Student: The target is a carbohydrate-binding module family 35 protein from Cylindrobasidium torrendii.

Target sequence: MLLAFVWRAAAIVENRTIDNRNGDSHTFAIPVYRPGNVWHGKGCTTCAISPDENKAYDGTWSAATYRPNRMSSLNISFSFEGTSLWVFFILENGQKPGITENTAVSFTIDGNPDGNFVHLPEAGKGLQYNALVYSRTGLRQGQHDFLIDTTGDQEAWVNFDYAIYT

Starting minibinder: QKLSKKFKKLEKQLKKLFKNFQENYEELQENIKKAGLSEEEAEELAKYFMAKQMPYMQRKMKKLIKKALKQ

Backbone model:
């Protein structure tokens, strides 16, 4: 069966993913979330936005709302060894009054700014999974420190699901 | 008759799980295409996505089957 052969080939490939909750599949390191007390995942009964665990990568996510009147930044940091990084979020498209549903983040790699991502809710769409918010190739081979952050005077919802590096 | 109903419930749950997985994978591929990533990048991302998501799916199937057999 060709499917069985393809499965075995996929199992040989070294897994290089960073899950928001379960961490790096290779090193087991867990991303650092700041502030620590505002991030929520599945099982949150007070969250206005509830992704489907059957669609989220590995059934997990880490979400928070940046609130400039309560915090100076909202951020996620982790390290990886490699030359490429891709980061995936869950994005909201709701139009509920009083609910922060836009996403806005900036990216920093090895202390250097490396772009940003902004999403405004699109009427008529549901939650978007596997949203590619950052793509970088061509890094020097080695250890890299990565930061995802939101600052400034605008609220933003952030839902980190997973990253892939090579 | 009771066994037949348990089998149909399990079958429905498994079909939904596979459907969700297929839709999730298709969404990933669409997002990669929209981002303009190369065919090589798309193959790499699909490979790592599958390496993690397939075992997760298998664990969920095992739990559904175990739950159905215990009732």

All structures and binding effects here are computed, and would need experiments to confirm them.

Does F to L at binder position 49 do anything to binding?

Tutor: Yes, it greatly weakens predicted binding. F49, in the binder's second helix, rests against the target's Y57 and Y162. With leucine, no reliable binding arrangement emerges, suggesting that a smaller, nonaromatic side chain cannot fill in for the ring. The starting design remains our template, the best so far.

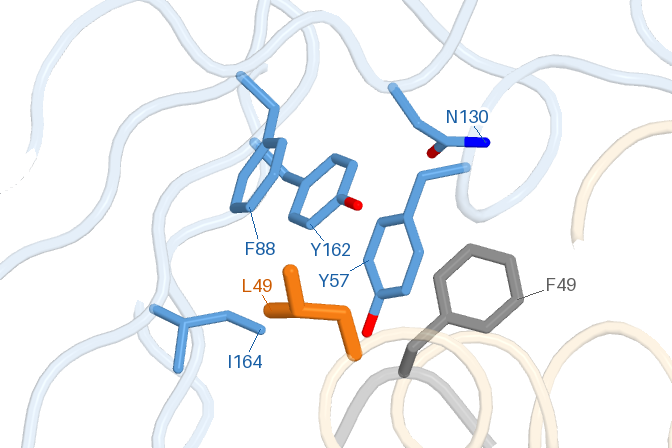
F to L at position 49 near target Y57 and Y162, with the old side chain gray, the new one orange and target residues blue. The close-ups each come from a single predicted structure, whose polar contacts are dashed; some don't hold up in repeat predictions, and the text doesn't count them.

Student: Is L to I at position 28, with A to S at 35, E to L at 41 and A to V at 51, beneficial, detrimental or neutral?

Tutor: Strongly detrimental, by prediction. In the template, L28 meets target F88 and N130, and E41 hydrogen-bonds to W86, while A35 and A51 only graze the target. The variant has no dependable placement, and no single replacement can be blamed.

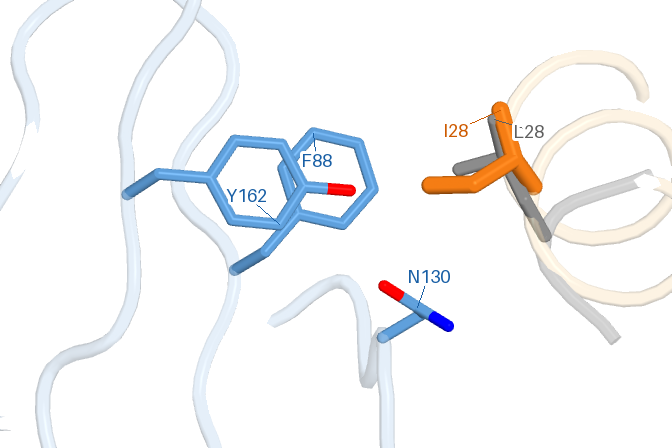
L to I at position 28, near target F88, N130 and Y162.

Student: Does affinity improve with E to P at position 41, K to P at 47, F to K at 49 and R to Y at 59?

Tutor: No, predicted affinity drops sharply, and the binder's position becomes uncertain. Two prolines could disrupt the second helix, lysine puts a charge where F49 meets aromatic rings, and losing R59 removes a salt bridge to target D58. Any of these might contribute.

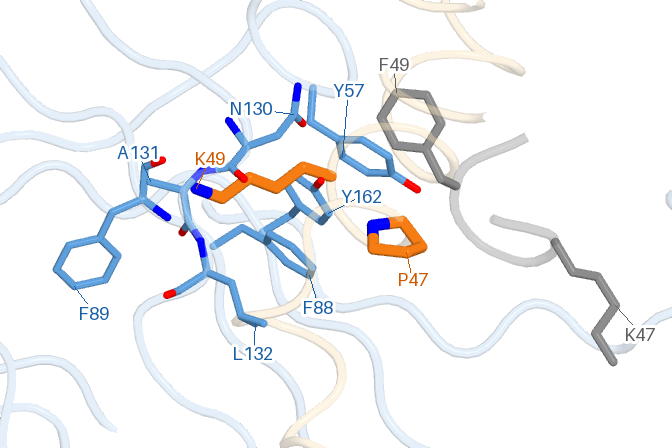
K to P at position 47 and F to K at 49, overlaid on the template's pose near target Y57, F88 and Y162.

Student: What would you anticipate from L to M at position 45?

Tutor: A decline in predicted binding. Both side chains lie against target W86, F88 and I164 from the second helix, so the contacts don't explain it. Perhaps branched leucine fits this hydrophobic patch better than flexible methionine.

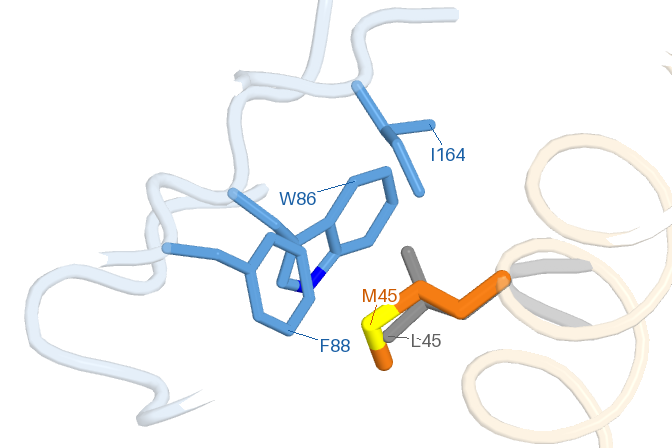
L to M at position 45, beside target W86, F88 and I164.

Student: Does M to Q at position 61 affect binding?

Tutor: Yes, it strengthens it in the model, and this variant becomes the template. Neither residue keeps a steady contact with the target, so the contacts leave the gain unexplained. A polar side chain may simply suit this spot on the second helix.

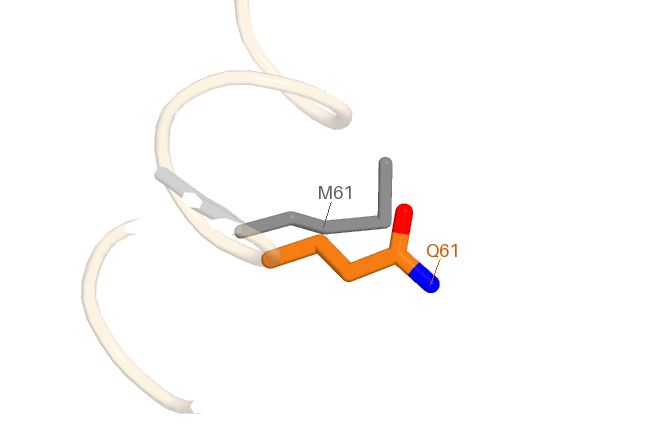
M to Q at position 61, with no target residue near enough to draw.

Student: How would you label L to F at position 17, L to M at 28, L to Y at 37 and L to R at 45 together?

Tutor: Heavily detrimental, the prediction says, with no credible docking. L17 only brushes the target, but L28 meets its F88, the loop residue L37 meets L132, and L45 sits on the W86 patch. Arginine's charge seems ill suited there, though the four effects can't be separated.

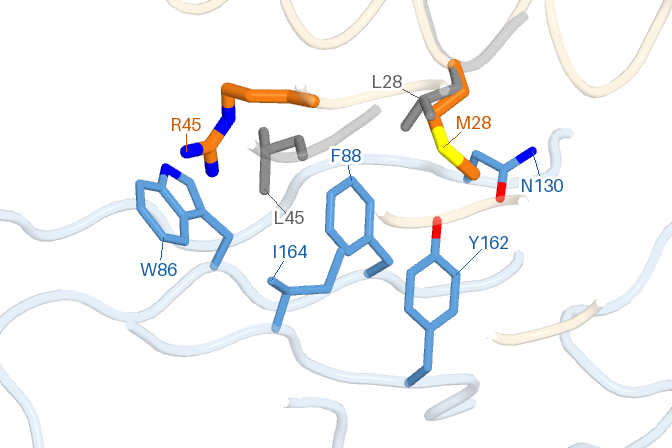
L to R at position 45 and L to M at 28, overlaid on the template's pose near target W86, F88 and I164.

Student: Is affinity better with F to N at position 49?

Tutor: No, computed affinity falls steeply, again without a trustworthy pose. Small, polar asparagine offers little surface to target Y57 and Y162. Since hydrophobic leucine also fares badly, the size or aromatic character of F49 probably matters.

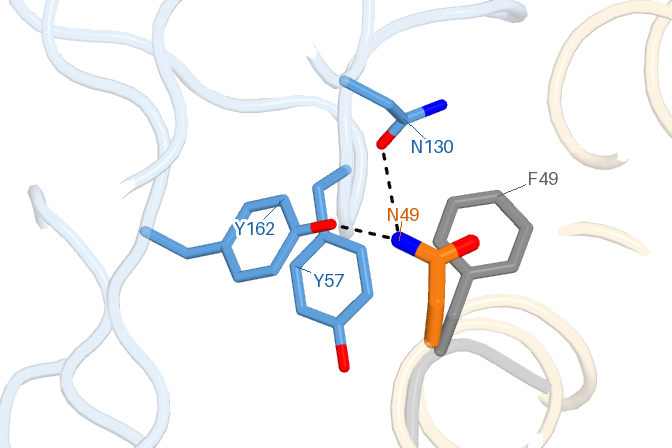
F to N at position 49, near target Y57, N130 and Y162.

Student: What outcome would you expect from K to A at position 52?

Tutor: A predicted decline. K52, in the second helix, lies against target Y57 and D58. Alanine touches Y57 and I164 and hydrogen-bonds to Y57 through its own backbone, but the binder shifts. It picks up contacts with target V6, W7 and W86, while binder N24 loses hydrogen bonds to K55 and N130. In this template, that trade seems unfavorable.

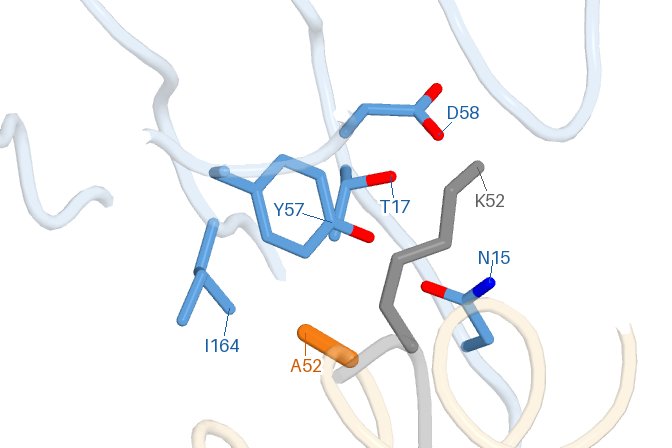
K to A at position 52, near target Y57, D58 and I164.

Student: Does combining N to A at position 20, Y to V at 25, Y to S at 56 and K to A at 60 change binding?

Tutor: Yes, it strengthens modelled binding, and all four pass into the template. Y56 hydrogen-bonds to target E53's backbone, whereas S56 rests on Y57 and bonds to D58's side chain and backbone. A20 touches target N54 as well as K55, position 25 still has no steady contact, and A60 gives up a salt bridge to E53. The binder moves, and its E27 gains a salt bridge to K55. This variant alone can't assign the credit.

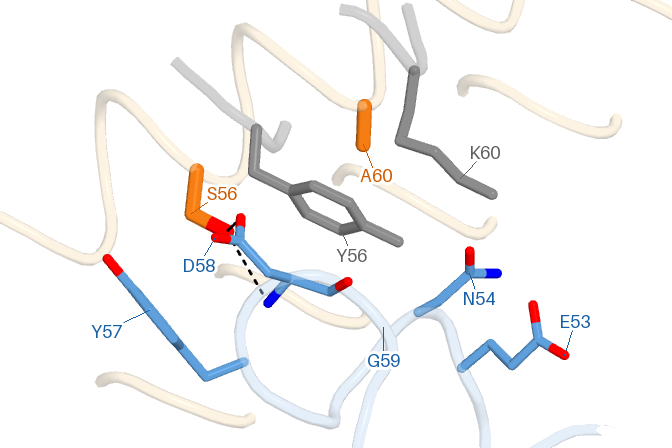
Y to S at position 56 and K to A at 60, near target E53, Y57 and D58.

Student: Which label fits L to F at position 45?

Tutor: Detrimental, by a wide predicted margin. Phenylalanine meets the same target residues as leucine, now W86, F88 and L132. However, E27 in the binder's first helix loses its salt bridge to K55 and its hold on Y129, despite new contacts nearby. Given the methionine result, I infer that this patch needs leucine's shape as well as its hydrophobicity.

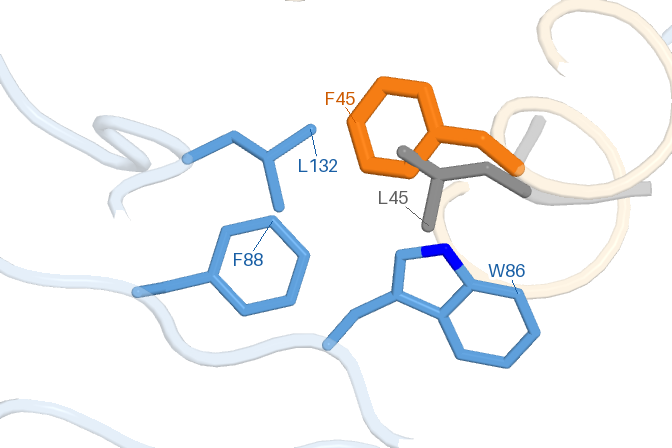
L to F at position 45, beside target W86, F88 and L132.

Student: Does K to E at position 52 raise affinity?

Tutor: No, affinity is predicted to drop. In this template, K52 lies along target N15, R16, T17 and Y57, hydrogen-bonding to N15's backbone. Glutamate bonds to N15 and Y57 and reaches I164, but leaves R16. Those contacts give no clear cause, though a negative charge near target D58 may be unwelcome.

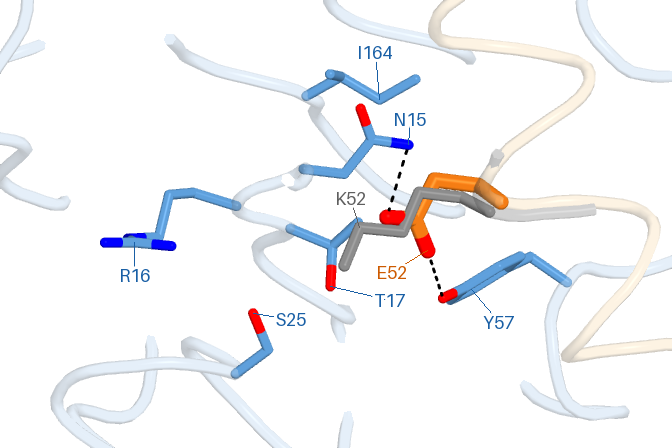
K to E at position 52, near target N15, R16, T17 and Y57.

Student: What would you anticipate from A to V at position 20, E to D at 23, E to F at 39 and K to R at 47?

Tutor: A large computed decline, with no convincing pose. In the template, A20 sits against target N54 and K55, E23 forms a salt bridge with K55, K47 touches V13, and E39 has no steady partner. Valine might crowd the site, or shorter aspartate miss K55, but neither is tested alone.

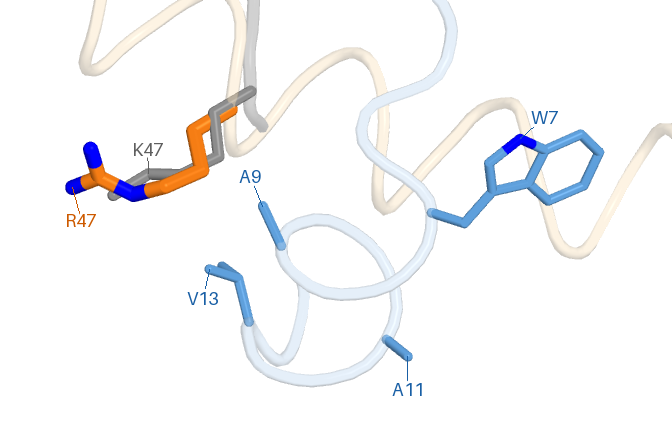
K to R at position 47, near target W7, A9 and V13.

Student: Does E to D at position 39 alone do anything?

Tutor: Not really, it's predicted to be neutral, so the template keeps glutamate. Neither acid has a lasting target contact from this spot in the second helix. Binder L45 loses touch with target F88, apparently at little cost.

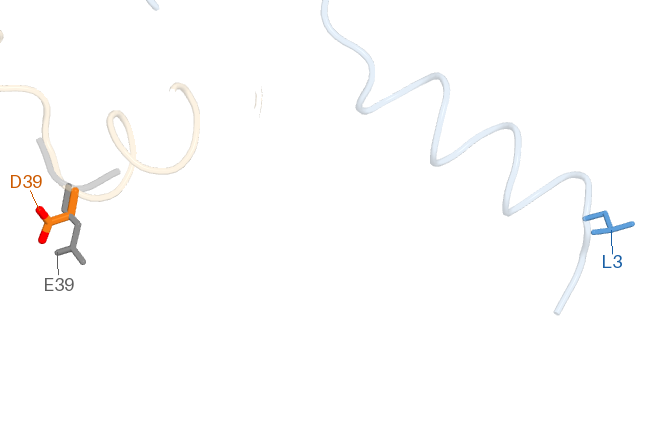
E to D at position 39, with target L3 nearby.

Student: Is S to Y at position 56 beneficial, detrimental or neutral?

Tutor: Very detrimental in the prediction. Tyrosine regains its hydrogen bond to target E53's backbone but forfeits both of serine's to D58. The binder shifts, and its E27 and N31 lose their bonds to target Y129's backbone. This reversal isolates one of the earlier four replacements and shows that serine matters here, probably because its short hydroxyl side chain lets the helix settle beside D58.

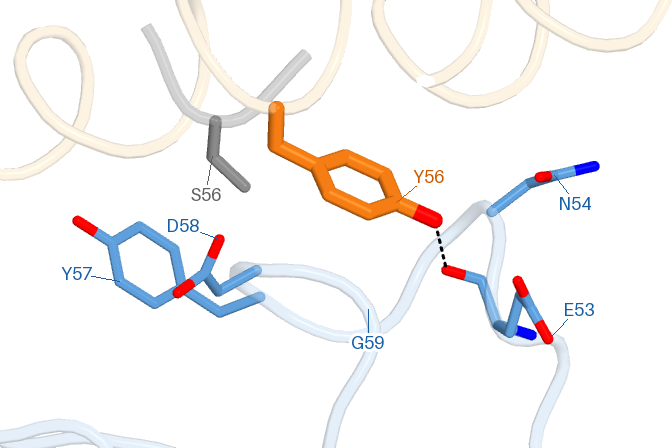
S to Y at position 56, near target E53, Y57 and D58.

Student: Does K to A at position 52 improve affinity in the current template?

Tutor: Yes, predicted affinity improves, and this variant becomes the template. Alanine gives up lysine's contacts with target N15, R16 and T17, again making the backbone bond to Y57 and touching I164. Binder V25, F49 and M50 gain contacts with target L3, F88 and V6 respectively, although L28 and L45 leave F88 and E27 loses its bond to Y129. The same replacement hurt earlier, so its value depends on context. Perhaps the intervening changes seat the helix so that a small side chain fits.

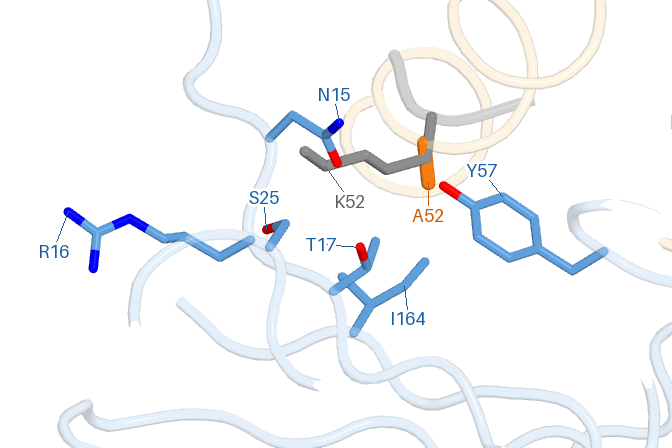
K to A at position 52, near target N15, Y57 and I164.

Student: What would you expect from A to K at position 60?

Tutor: Essentially no change in predicted binding, so alanine stays. A60 has no steady contact, while lysine hydrogen-bonds to the backbones of target E53, N54 and A56 and touches D58. The cost of stripping water from a flexible, charged side chain may cancel those gains.

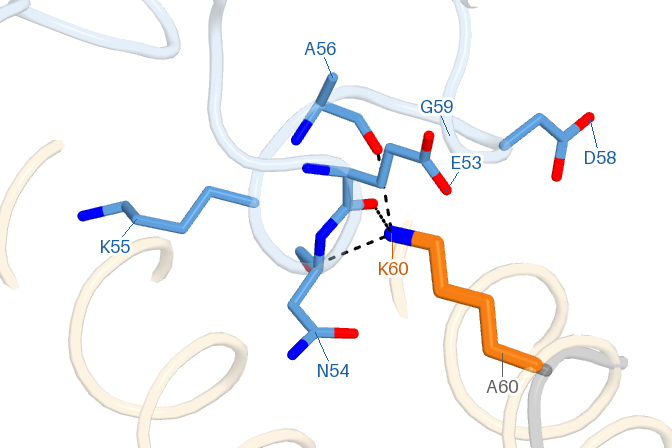
A to K at position 60, near target E53, N54, A56 and D58.

Student: Which design comes out best overall?

Tutor: The one carrying A20, V25, A52, S56, A60 and Q61. It is predicted to bind far better than the start, with a confidently modelled interface.

Final sequence: QKLSKKFKKLEKQLKKLFKAFQENVEELQENIKKAGLSEEEAEELAKYFMAAQMPSMQRAQKKLIKKALKQ

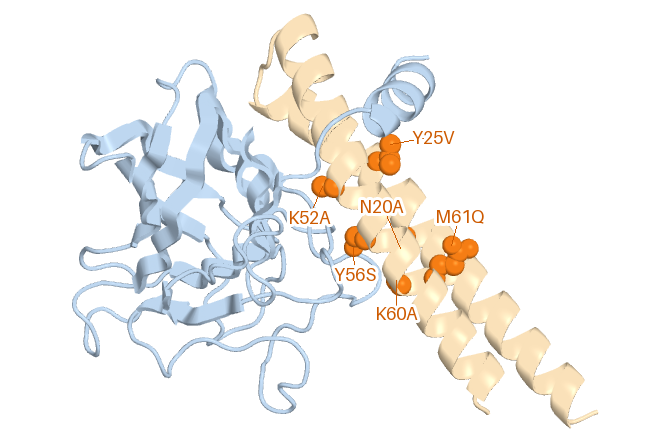
The final complex, with the target pale blue, the binder pale orange and side chains changed from the start as orange spheres.

Student: So what does this target want from a binder?

Tutor: The predictions favor a closely fitted hydrophobic center on the second helix: leucine at 45 against target W86 and L132, and phenylalanine at 49, now against F88 and N130. Further along, they favor serine at 56 bonding to target D58 and, in that setting, alanine at 52 against Y57 and I164. Glutamine is preferred to methionine at 61, while the single replacements at 39 and 60 matter little.

Other contacts in the final model are less directly tested. Binder Y48 covers target V13 and W86, and F21, M50 and M54 meet W7. Binder E23 and E27 pair with target K55, R59 pairs with D58, and N24, N31 and Q53 hydrogen-bond to N130.

The predictions argue against leucine or asparagine at 49, methionine or phenylalanine at 45, glutamate at 52, and tyrosine at 56 once the binder is reseated. They favor a good fit in the current template over extra contacts alone.